Antibody side chains at the surface of YgiN

The target was the quinol monooxygenase YgiN from Flavobacteriaceae, and the binder was an antibody Fv with heavy (HC) and light (LC) chains, each numbered sequentially. Every structure and every effect on binding described here came from computation, not experiment.

Target sequence: MEKVIIAQISVQASKTEAFLKLAKTMVAQSNAEAGCLQYRLLNEVDKETEFLFHEKYVNAEAIEIHNASEHFLDFVKNITPLLAKEPIIEVF

Starting design: VH: EVQLVESGGGLVQPGGSLRLSCAASGFTSNWYQLHWVRQAPGKGLEWVAYIWLILGETDYADSVKGRFTISADTSKNTAYLQMNSLRAEDTAVYYCSRDLWVPGDQPALEYWGQGTLVTVSS VL: DIQMTQSPSSLSASVGDRVTITCRASQAIDDELAWYQQKPGKAPKLLIYAADNLASGVPSRFSGSGSGTDFTLTISSLQPEDFATYYCQSYYSSYTFGQGTKVEIK

Backbone model:
Amino acid sequence: MEKVIIAQISVQASKTEAFLKLAKTMVAQSNAEAGCLQYRLLNEVDKETEFLFHEKYVNAEAIEIHNASEHFLDFVKNITPLLAKEPIIEVF
Amino acid sequence: EVQLVESGGGLVQPGGSLRLSCAASGFTSNWYQLHWVRQAPGKGLEWVAYIWLILGETDYADSVKGRFTISADTSKNTAYLQMNSLRAEDTAVYYCSRDLWVPGDQPALEYWGQGTLVTVSS
Amino acid sequence: DIQMTQSPSSLSASVGDRVTITCRASQAIDDELAWYQQKPGKAPKLLIYAADNLASGVPSRFSGSGSGTDFTLTISSLQPEDFATYYCQSYYSSYTFGQGTKVEIK
Repeated sequence: MEKVIIAQISVQASKTEAFLKLAKTMVAQSNAEAGCLQYRLLNEVDKETEFLFHEKYVNAEAIEIHNASEHFLDFVKNITPLLAKEPIIEVF
Repeated sequence: EVQLVESGGGLVQPGGSLRLSCAASGFTSNWYQLHWVRQAPGKGLEWVAYIWLILGETDYADSVKGRFTISADTSKNTAYLQMNSLRAEDTAVYYCSRDLWVPGDQPALEYWGQGTLVTVSS
Repeated sequence: DIQMTQSPSSLSASVGDRVTITCRASQAIDDELAWYQQKPGKAPKLLIYAADNLASGVPSRFSGSGSGTDFTLTISSLQPEDFATYYCQSYYSSYTFGQGTKVEIK
């Protein structure tokens, strides 16, 4: 059963360049996962600091593998100080 | 509605063990820390430990290192405090708390549960 | 570890008084300091974070100031519901509470 994750990320105004550098690597590495069907980073129109990850996985186990991966854990650790707000994460 | 609910408190003999649970609900992510803070009867607050749910990172107060272990089940949004080799001075109300999210800082404790009483007595 | 020392340990004041509680850190903690209110039988409630930011829903009569090692919580006009014990807490590199200040209304 396919699963979709929507993650809303707000970044501090002065930190968007640093965030995007890390996020582009995260997108590439996540798309290389066998269980990841799609991993996209989007930017909200007219809101330069508001981003959305749109992710699709083959099943719930694939999400668990993603969340345990080194690239995910490194990403979370490195971007947390760059965020303006707590993420909003929804699984469908 | 956001909630933190502690459970597992009770009476235990010195040298015994007890496991506390903190069930979290209503939060928008699991990118936060859960903390245990205790308060002995008639005394002040003492920080015990935290776990950063998504990362699994932990830290402990010196007074409990080697005796207490904090862990989490992220599928249940629940943190656990395994307390071993309990002593009389561990007698306290144990609160579960969640950090406040602020940019760039390790934040203060914004959300608190009701507390669960642990009594270590013969 | 960082030690947090509160002053005074207790005080009595009348409704309408300005109340000041101080907290001193054993080393500089920048602005990584919080203040909590605790009423008997209840969990602590966050009042102030980052030394001077009022938490959501906290009345404006509460304010915080200071940086480095010396911090102050002020209640500009004490109300009957402000009877409580107040704790400061460093979250700079470690999590250390002050010993508490009991405020009694008289």

The starting design used its three HC loops to grip a helical stretch of the target and the loop and strand that follow. In the first loop, HC Thr28 and Ser29 lay along target Glu86 to Ile89, while HC Trp31 reached hydrophobic residues from helix to strand. In the second, HC Trp52, Ile54, Leu55 and Glu57 faced the helix. In the third, HC Arg98 paired with target Glu86, and HC Trp101 and Pro103 rested mainly against the target's loop. Each candidate was built on and compared with the reference, the best design up to that point.

Candidate 1 carried HC Leu55Met/Arg98Pro/Gly104Arg. Leu55 had rested on target Leu73, Val76 and Lys77, Arg98 had formed a salt bridge with target Glu86, and Gly104 had grazed target Gln12 and Pro81. The swaps were predicted to diminish binding sharply. No reliable pose emerged. Proline removes the charge pairing and restricts the backbone, making it a plausible culprit, though any of the three could have contributed.

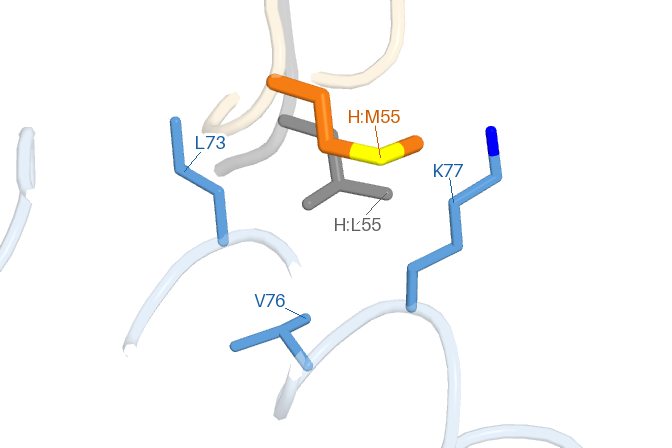
HC Leu55Met is overlaid on the earlier pose beside target Leu73, Val76 and Lys77, with the old side chain gray, the new one orange and the target's residues blue. Only one of the repeated predictions is pictured each time, with dashes for its possible hydrogen bonds; only those that persist from model to model count as bonds in the text.

Candidate 2 introduced HC Trp31Phe/Glu57Lys/Gly104Leu. Trp31 had contacted target Val76, Ile79, Leu83, Pro87 and Ile89, Glu57 had paired with target Lys77, and Gly104 had only skimmed the surface. Predicted binding fell steeply. The complex could not be modelled with confidence, but a smaller ring on the hydrophobic patch and a lysine facing another lysine were both possible liabilities.

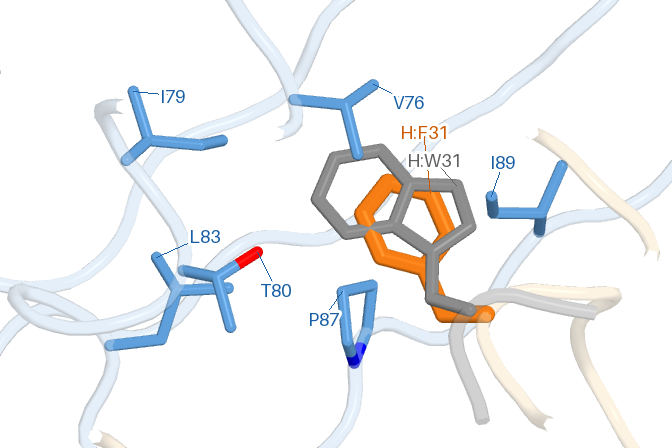
HC Trp31Phe is shown with target Val76, Ile79, Thr80, Leu83, Pro87 and Ile89.

Candidate 3 made the swaps HC Trp31Tyr/Trp52Tyr. Trp31 had spanned the hydrophobic patch, and Trp52 had leaned on target Thr80. This pair was predicted to diminish binding. Tyr31 kept target Val76, Pro87 and Ile89 but lost Ile79 and Leu83, while Tyr52 made only glancing contact. A single ring with a polar hydroxyl probably covered the patch less well than tryptophan's fused rings.

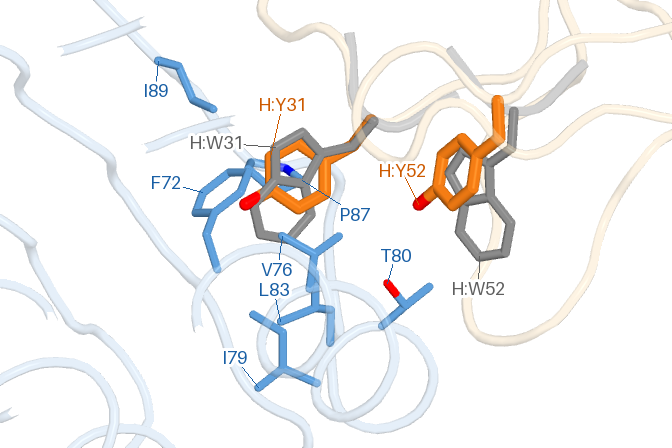
HC Trp31Tyr/Trp52Tyr appear with target residues including Val76, Ile79, Thr80 and Leu83.

Candidate 4 combined HC Gln106Ala/Pro107Gly with LC Tyr92Asp. None of the old residues had touched the target consistently. The combination was predicted to boost binding, and it became the reference. The new residues also made no lasting contact. Elsewhere, HC Ser29 gained packing against target Glu86 and HC Pro103 against target Pro81, while HC Trp52 and Trp101 left target Thr80. The third HC loop may have settled differently, but the contacts did not clearly explain the gain.

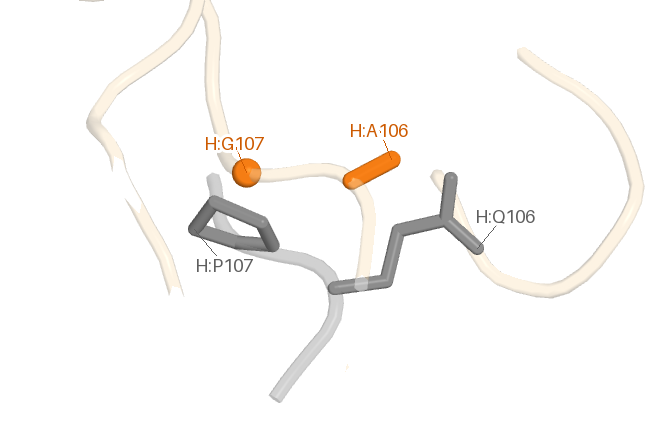
HC Gln106Ala/Pro107Gly are shown, with no target residue near enough to draw.

Candidate 5 tested HC Ser29Tyr/Ile54Met. Ser29 had hydrogen-bonded to target Glu86 and nestled against Pro87 and Ile89, while Ile54 had met target Phe72 and Val76. The computation pointed to much weaker binding. It yielded no trustworthy pose. Tyrosine may have been too large for serine's place, although the methionine could also have mattered.

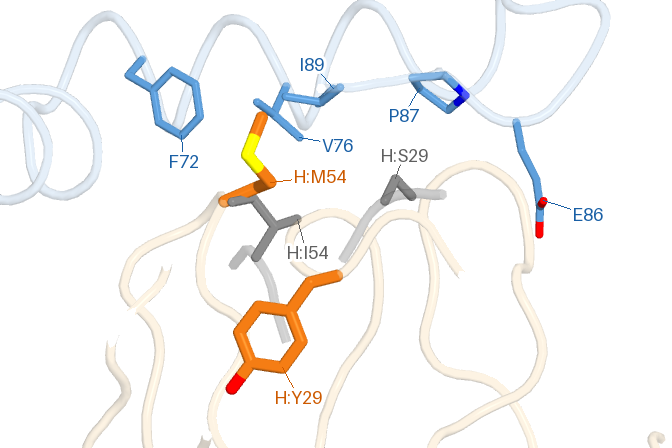
HC Ser29Tyr/Ile54Met are drawn with target Phe72, Val76, Glu86, Pro87 and Ile89.

Candidate 6 brought in HC Leu55Gly/Arg98His/Pro103Ile. Leu55 had lain on the target helix, Arg98 had paired with target Glu86, and Pro103 had touched target Pro81. These swaps were predicted to diminish binding greatly. The binder's placement was uncertain. Glycine offers no side chain for packing, and histidine is shorter than arginine and usually uncharged, so several supports may have failed together.

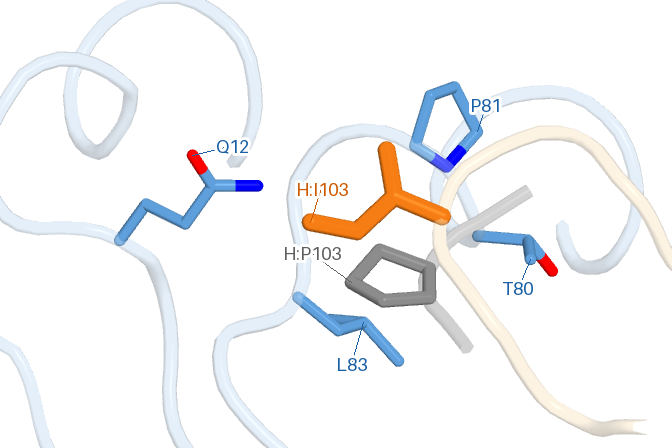
HC Pro103Ile is shown near target Gln12, Thr80, Pro81 and Leu83.

Candidate 7 contained HC Trp101Phe/Pro103Asp. Trp101 had lain against target Leu83, Lys85 and Glu86, and Pro103 against target Pro81. A large loss of binding was predicted. Yet Phe101 kept those partners and added target Thr80, while Asp103 traded Pro81 for target Gln12 and a backbone hydrogen bond with Ala84. These contacts did not explain the loss, which might have reflected a smaller ring or the loss of proline's rigidity.

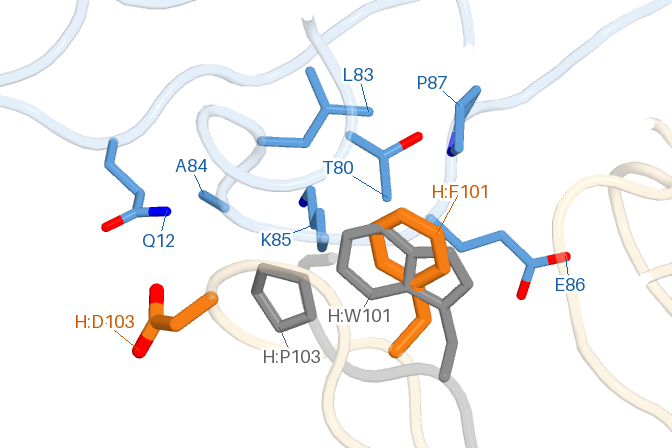
HC Trp101Phe/Pro103Asp appear with target Gln12, Thr80 and Leu83 through Pro87.

Candidate 8 paired HC Thr28Asp/Ile54Val. Thr28 had hydrogen-bonded to the backbone of target Pro87, touched Ile88 and made a backbone-to-backbone bond with Ile89. Ile54 had contacted target Phe72 and Val76. The swaps were expected to diminish binding. Val54 kept both partners, but Asp28 lost the bond to Pro87. A likely reason is that a charged carboxylate, unlike a hydroxyl, cannot donate a hydrogen bond to a backbone carbonyl.

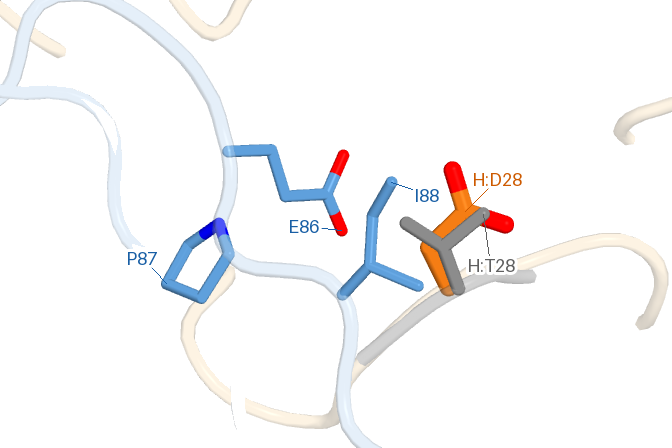
HC Thr28Asp is shown beside target Glu86, Pro87 and Ile88.

Candidate 9 carried HC Leu55Asp/Pro103Tyr. Leu55 had covered target Leu73, Val76 and Lys77, and Pro103 had met target Pro81. Modelled binding dropped substantially. Asp55 formed a salt bridge with Lys77 but lost Val76, while Tyr103 left Pro81 for target Gln12, Leu83 and Ala84. The new charge pair may have been poor compensation for hydrophobic packing, since a charged group pays a price for shedding water.

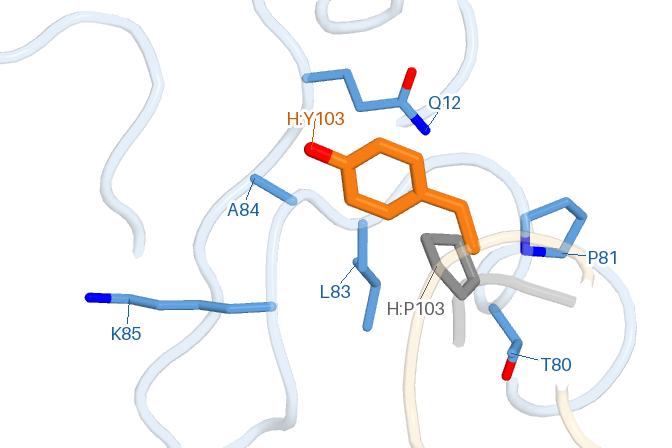
HC Pro103Tyr is drawn with target residues including Gln12, Pro81, Leu83 and Ala84.

Candidate 10 used HC Leu55Tyr/Pro103Leu, again replacing the leucine on the target helix and the proline on target Pro81. It was predicted to diminish binding severely. Tyr55 hydrogen-bonded to the backbone of target Lys77 but lost Val76, Leu103 touched only target Gln12, and HC Glu57 lost its salt bridge. As in candidate 9, leaving target Val76 and Pro81 suggested a poorer fit, without showing which swap cost more.

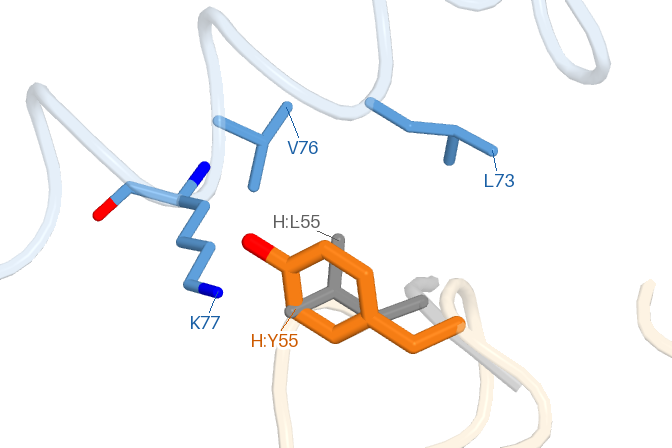
HC Leu55Tyr is shown against target Leu73, Val76 and Lys77.

Candidate 11 introduced HC Gln33Tyr/Leu100Arg, where neither old residue had maintained contact with the target. Predicted binding rose, so this design replaced the reference, keeping candidate 4's swaps. Neither new side chain engaged the target steadily, but HC Trp52 and Trp101 returned to target Thr80. The effect was probably indirect, perhaps through the positioning of neighboring loops.

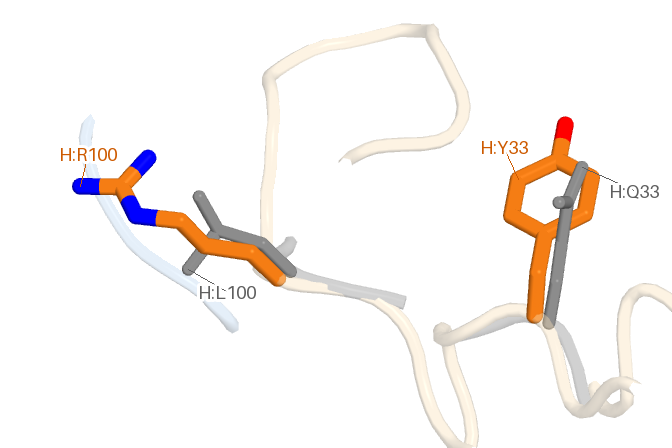
HC Gln33Tyr/Leu100Arg are shown, with no target residue within drawing range.

Candidate 12 combined HC Trp31Phe/Asp99Gly/Trp101Phe. Trp31 had covered the hydrophobic patch, Asp99 had made no regular contact, and Trp101 had touched target Thr80, Leu83, Lys85, Glu86 and Pro87. The set was predicted to diminish binding by a wide margin. Phe31 lost target Ile79, and Phe101 lost Thr80 and Pro87. The smaller rings probably filled the interface less fully, and glycine may have loosened the loop.

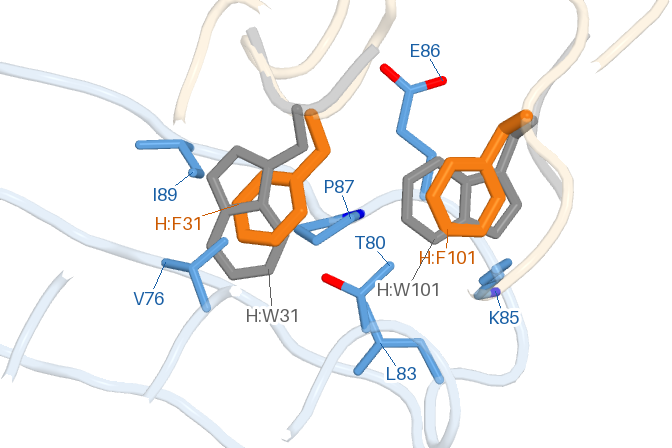
HC Trp31Phe/Trp101Phe appear with target residues including Val76, Thr80, Leu83 and Pro87.

Candidate 13 tested HC Thr28Ser/Trp52Phe. Thr28 had held target Pro87, Ile88 and Ile89, and Trp52 had touched target Thr80. The pair was predicted to boost binding and was carried into a new reference. Ser28 preserved threonine's contacts, consistent with the hydroxyl mattering more than the methyl group. Phe52 had no stable partner, HC Glu57 lost its salt bridge, and HC Trp101 exchanged target Thr80 and Pro87 for Ala84. These changes offered no clear reason for the gain.

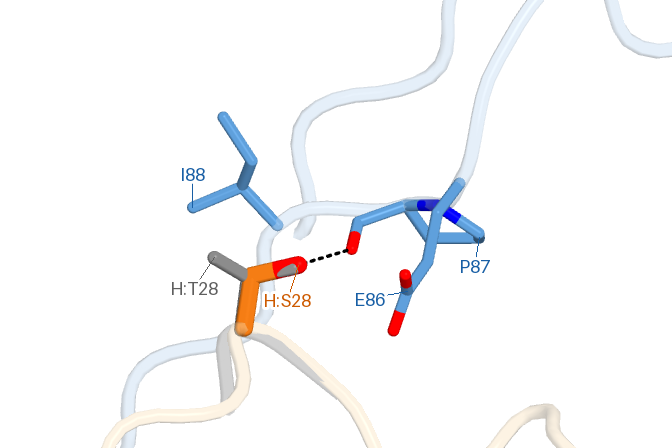
HC Thr28Ser is drawn beside target Glu86, Pro87 and Ile88.

Candidate 14 made the swaps HC Ser29Arg/Ile54Trp. Ser29 had hydrogen-bonded to target Glu86 beside Pro87 and Ile89, and Ile54 had rested on target Phe72 and Val76. Binding was computed to be far weaker. No dependable pose was found. Although arginine could in principle pair with Glu86, either enlarged side chain may have crowded the interface.

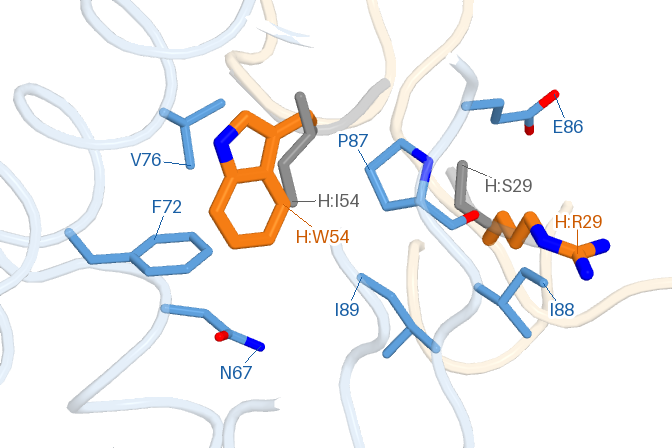
HC Ser29Arg/Ile54Trp are overlaid on the earlier pose near target Phe72, Val76 and Glu86 through Ile89.

Candidate 15 contained HC Trp31Thr/Leu55Val. Trp31 had reached across the hydrophobic patch, and Leu55 had contacted target Leu73, Val76 and Lys77. The swaps were predicted to diminish binding heavily. The pose remained unresolved. Shortening both side chains plausibly removed much of the packing around target Val76.

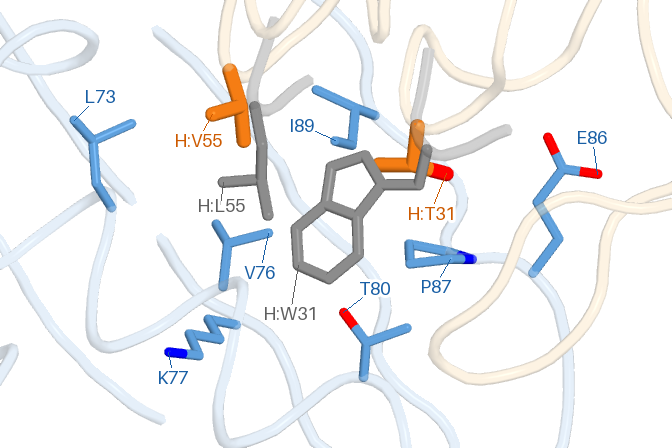
HC Trp31Thr/Leu55Val are shown with target residues including Leu73, Val76, Pro87 and Ile89.

Candidate 13 was the best design overall, carrying HC Thr28Ser/Gln33Tyr/Trp52Phe/Leu100Arg/Gln106Ala/Pro107Gly and LC Tyr92Asp. It was predicted to bind far better than the start, with a confidently modelled interface.

Final design: VH: EVQLVESGGGLVQPGGSLRLSCAASGFSSNWYYLHWVRQAPGKGLEWVAYIFLILGETDYADSVKGRFTISADTSKNTAYLQMNSLRAEDTAVYYCSRDRWVPGDAGALEYWGQGTLVTVSS VL: DIQMTQSPSSLSASVGDRVTITCRASQAIDDELAWYQQKPGKAPKLLIYAADNLASGVPSRFSGSGSGTDFTLTISSLQPEDFATYYCQSYDSSYTFGQGTKVEIK

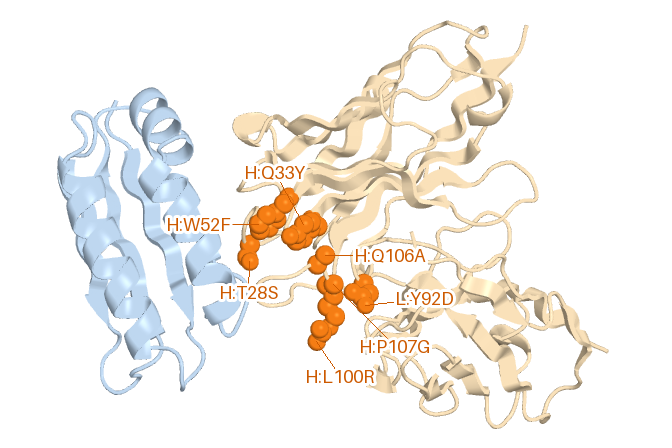
The final complex is shown with the target pale blue, the binder pale orange and side chains that differ from the start as orange spheres.

For this target, the predictions favored broad hydrophobic coverage flanked by well-placed polar groups. That meant tryptophan at HC 31 across target Val76, Ile79, Leu83, Pro87 and Ile89, another at HC 101 along target Leu83 to Glu86, and medium aliphatic side chains, HC Ile54 and Leu55, on the helix. Small hydroxyl-bearing residues suited HC 28 and 29 at the start of the strand, and HC Arg98 matched target Glu86. HC Pro103 sat against target Pro81, with HC Gly104 making a backbone hydrogen bond to target Thr80.

The predictions disfavored candidates that shrank the tryptophans at HC 31 or 101, enlarged HC Ser29, put aspartate at HC 28, or replaced HC Leu55, Arg98 or Pro103. Because swaps always came in groups, each preference remains an inference. The favored changes were conservative or lay outside direct contact, leaving the central side chains in place.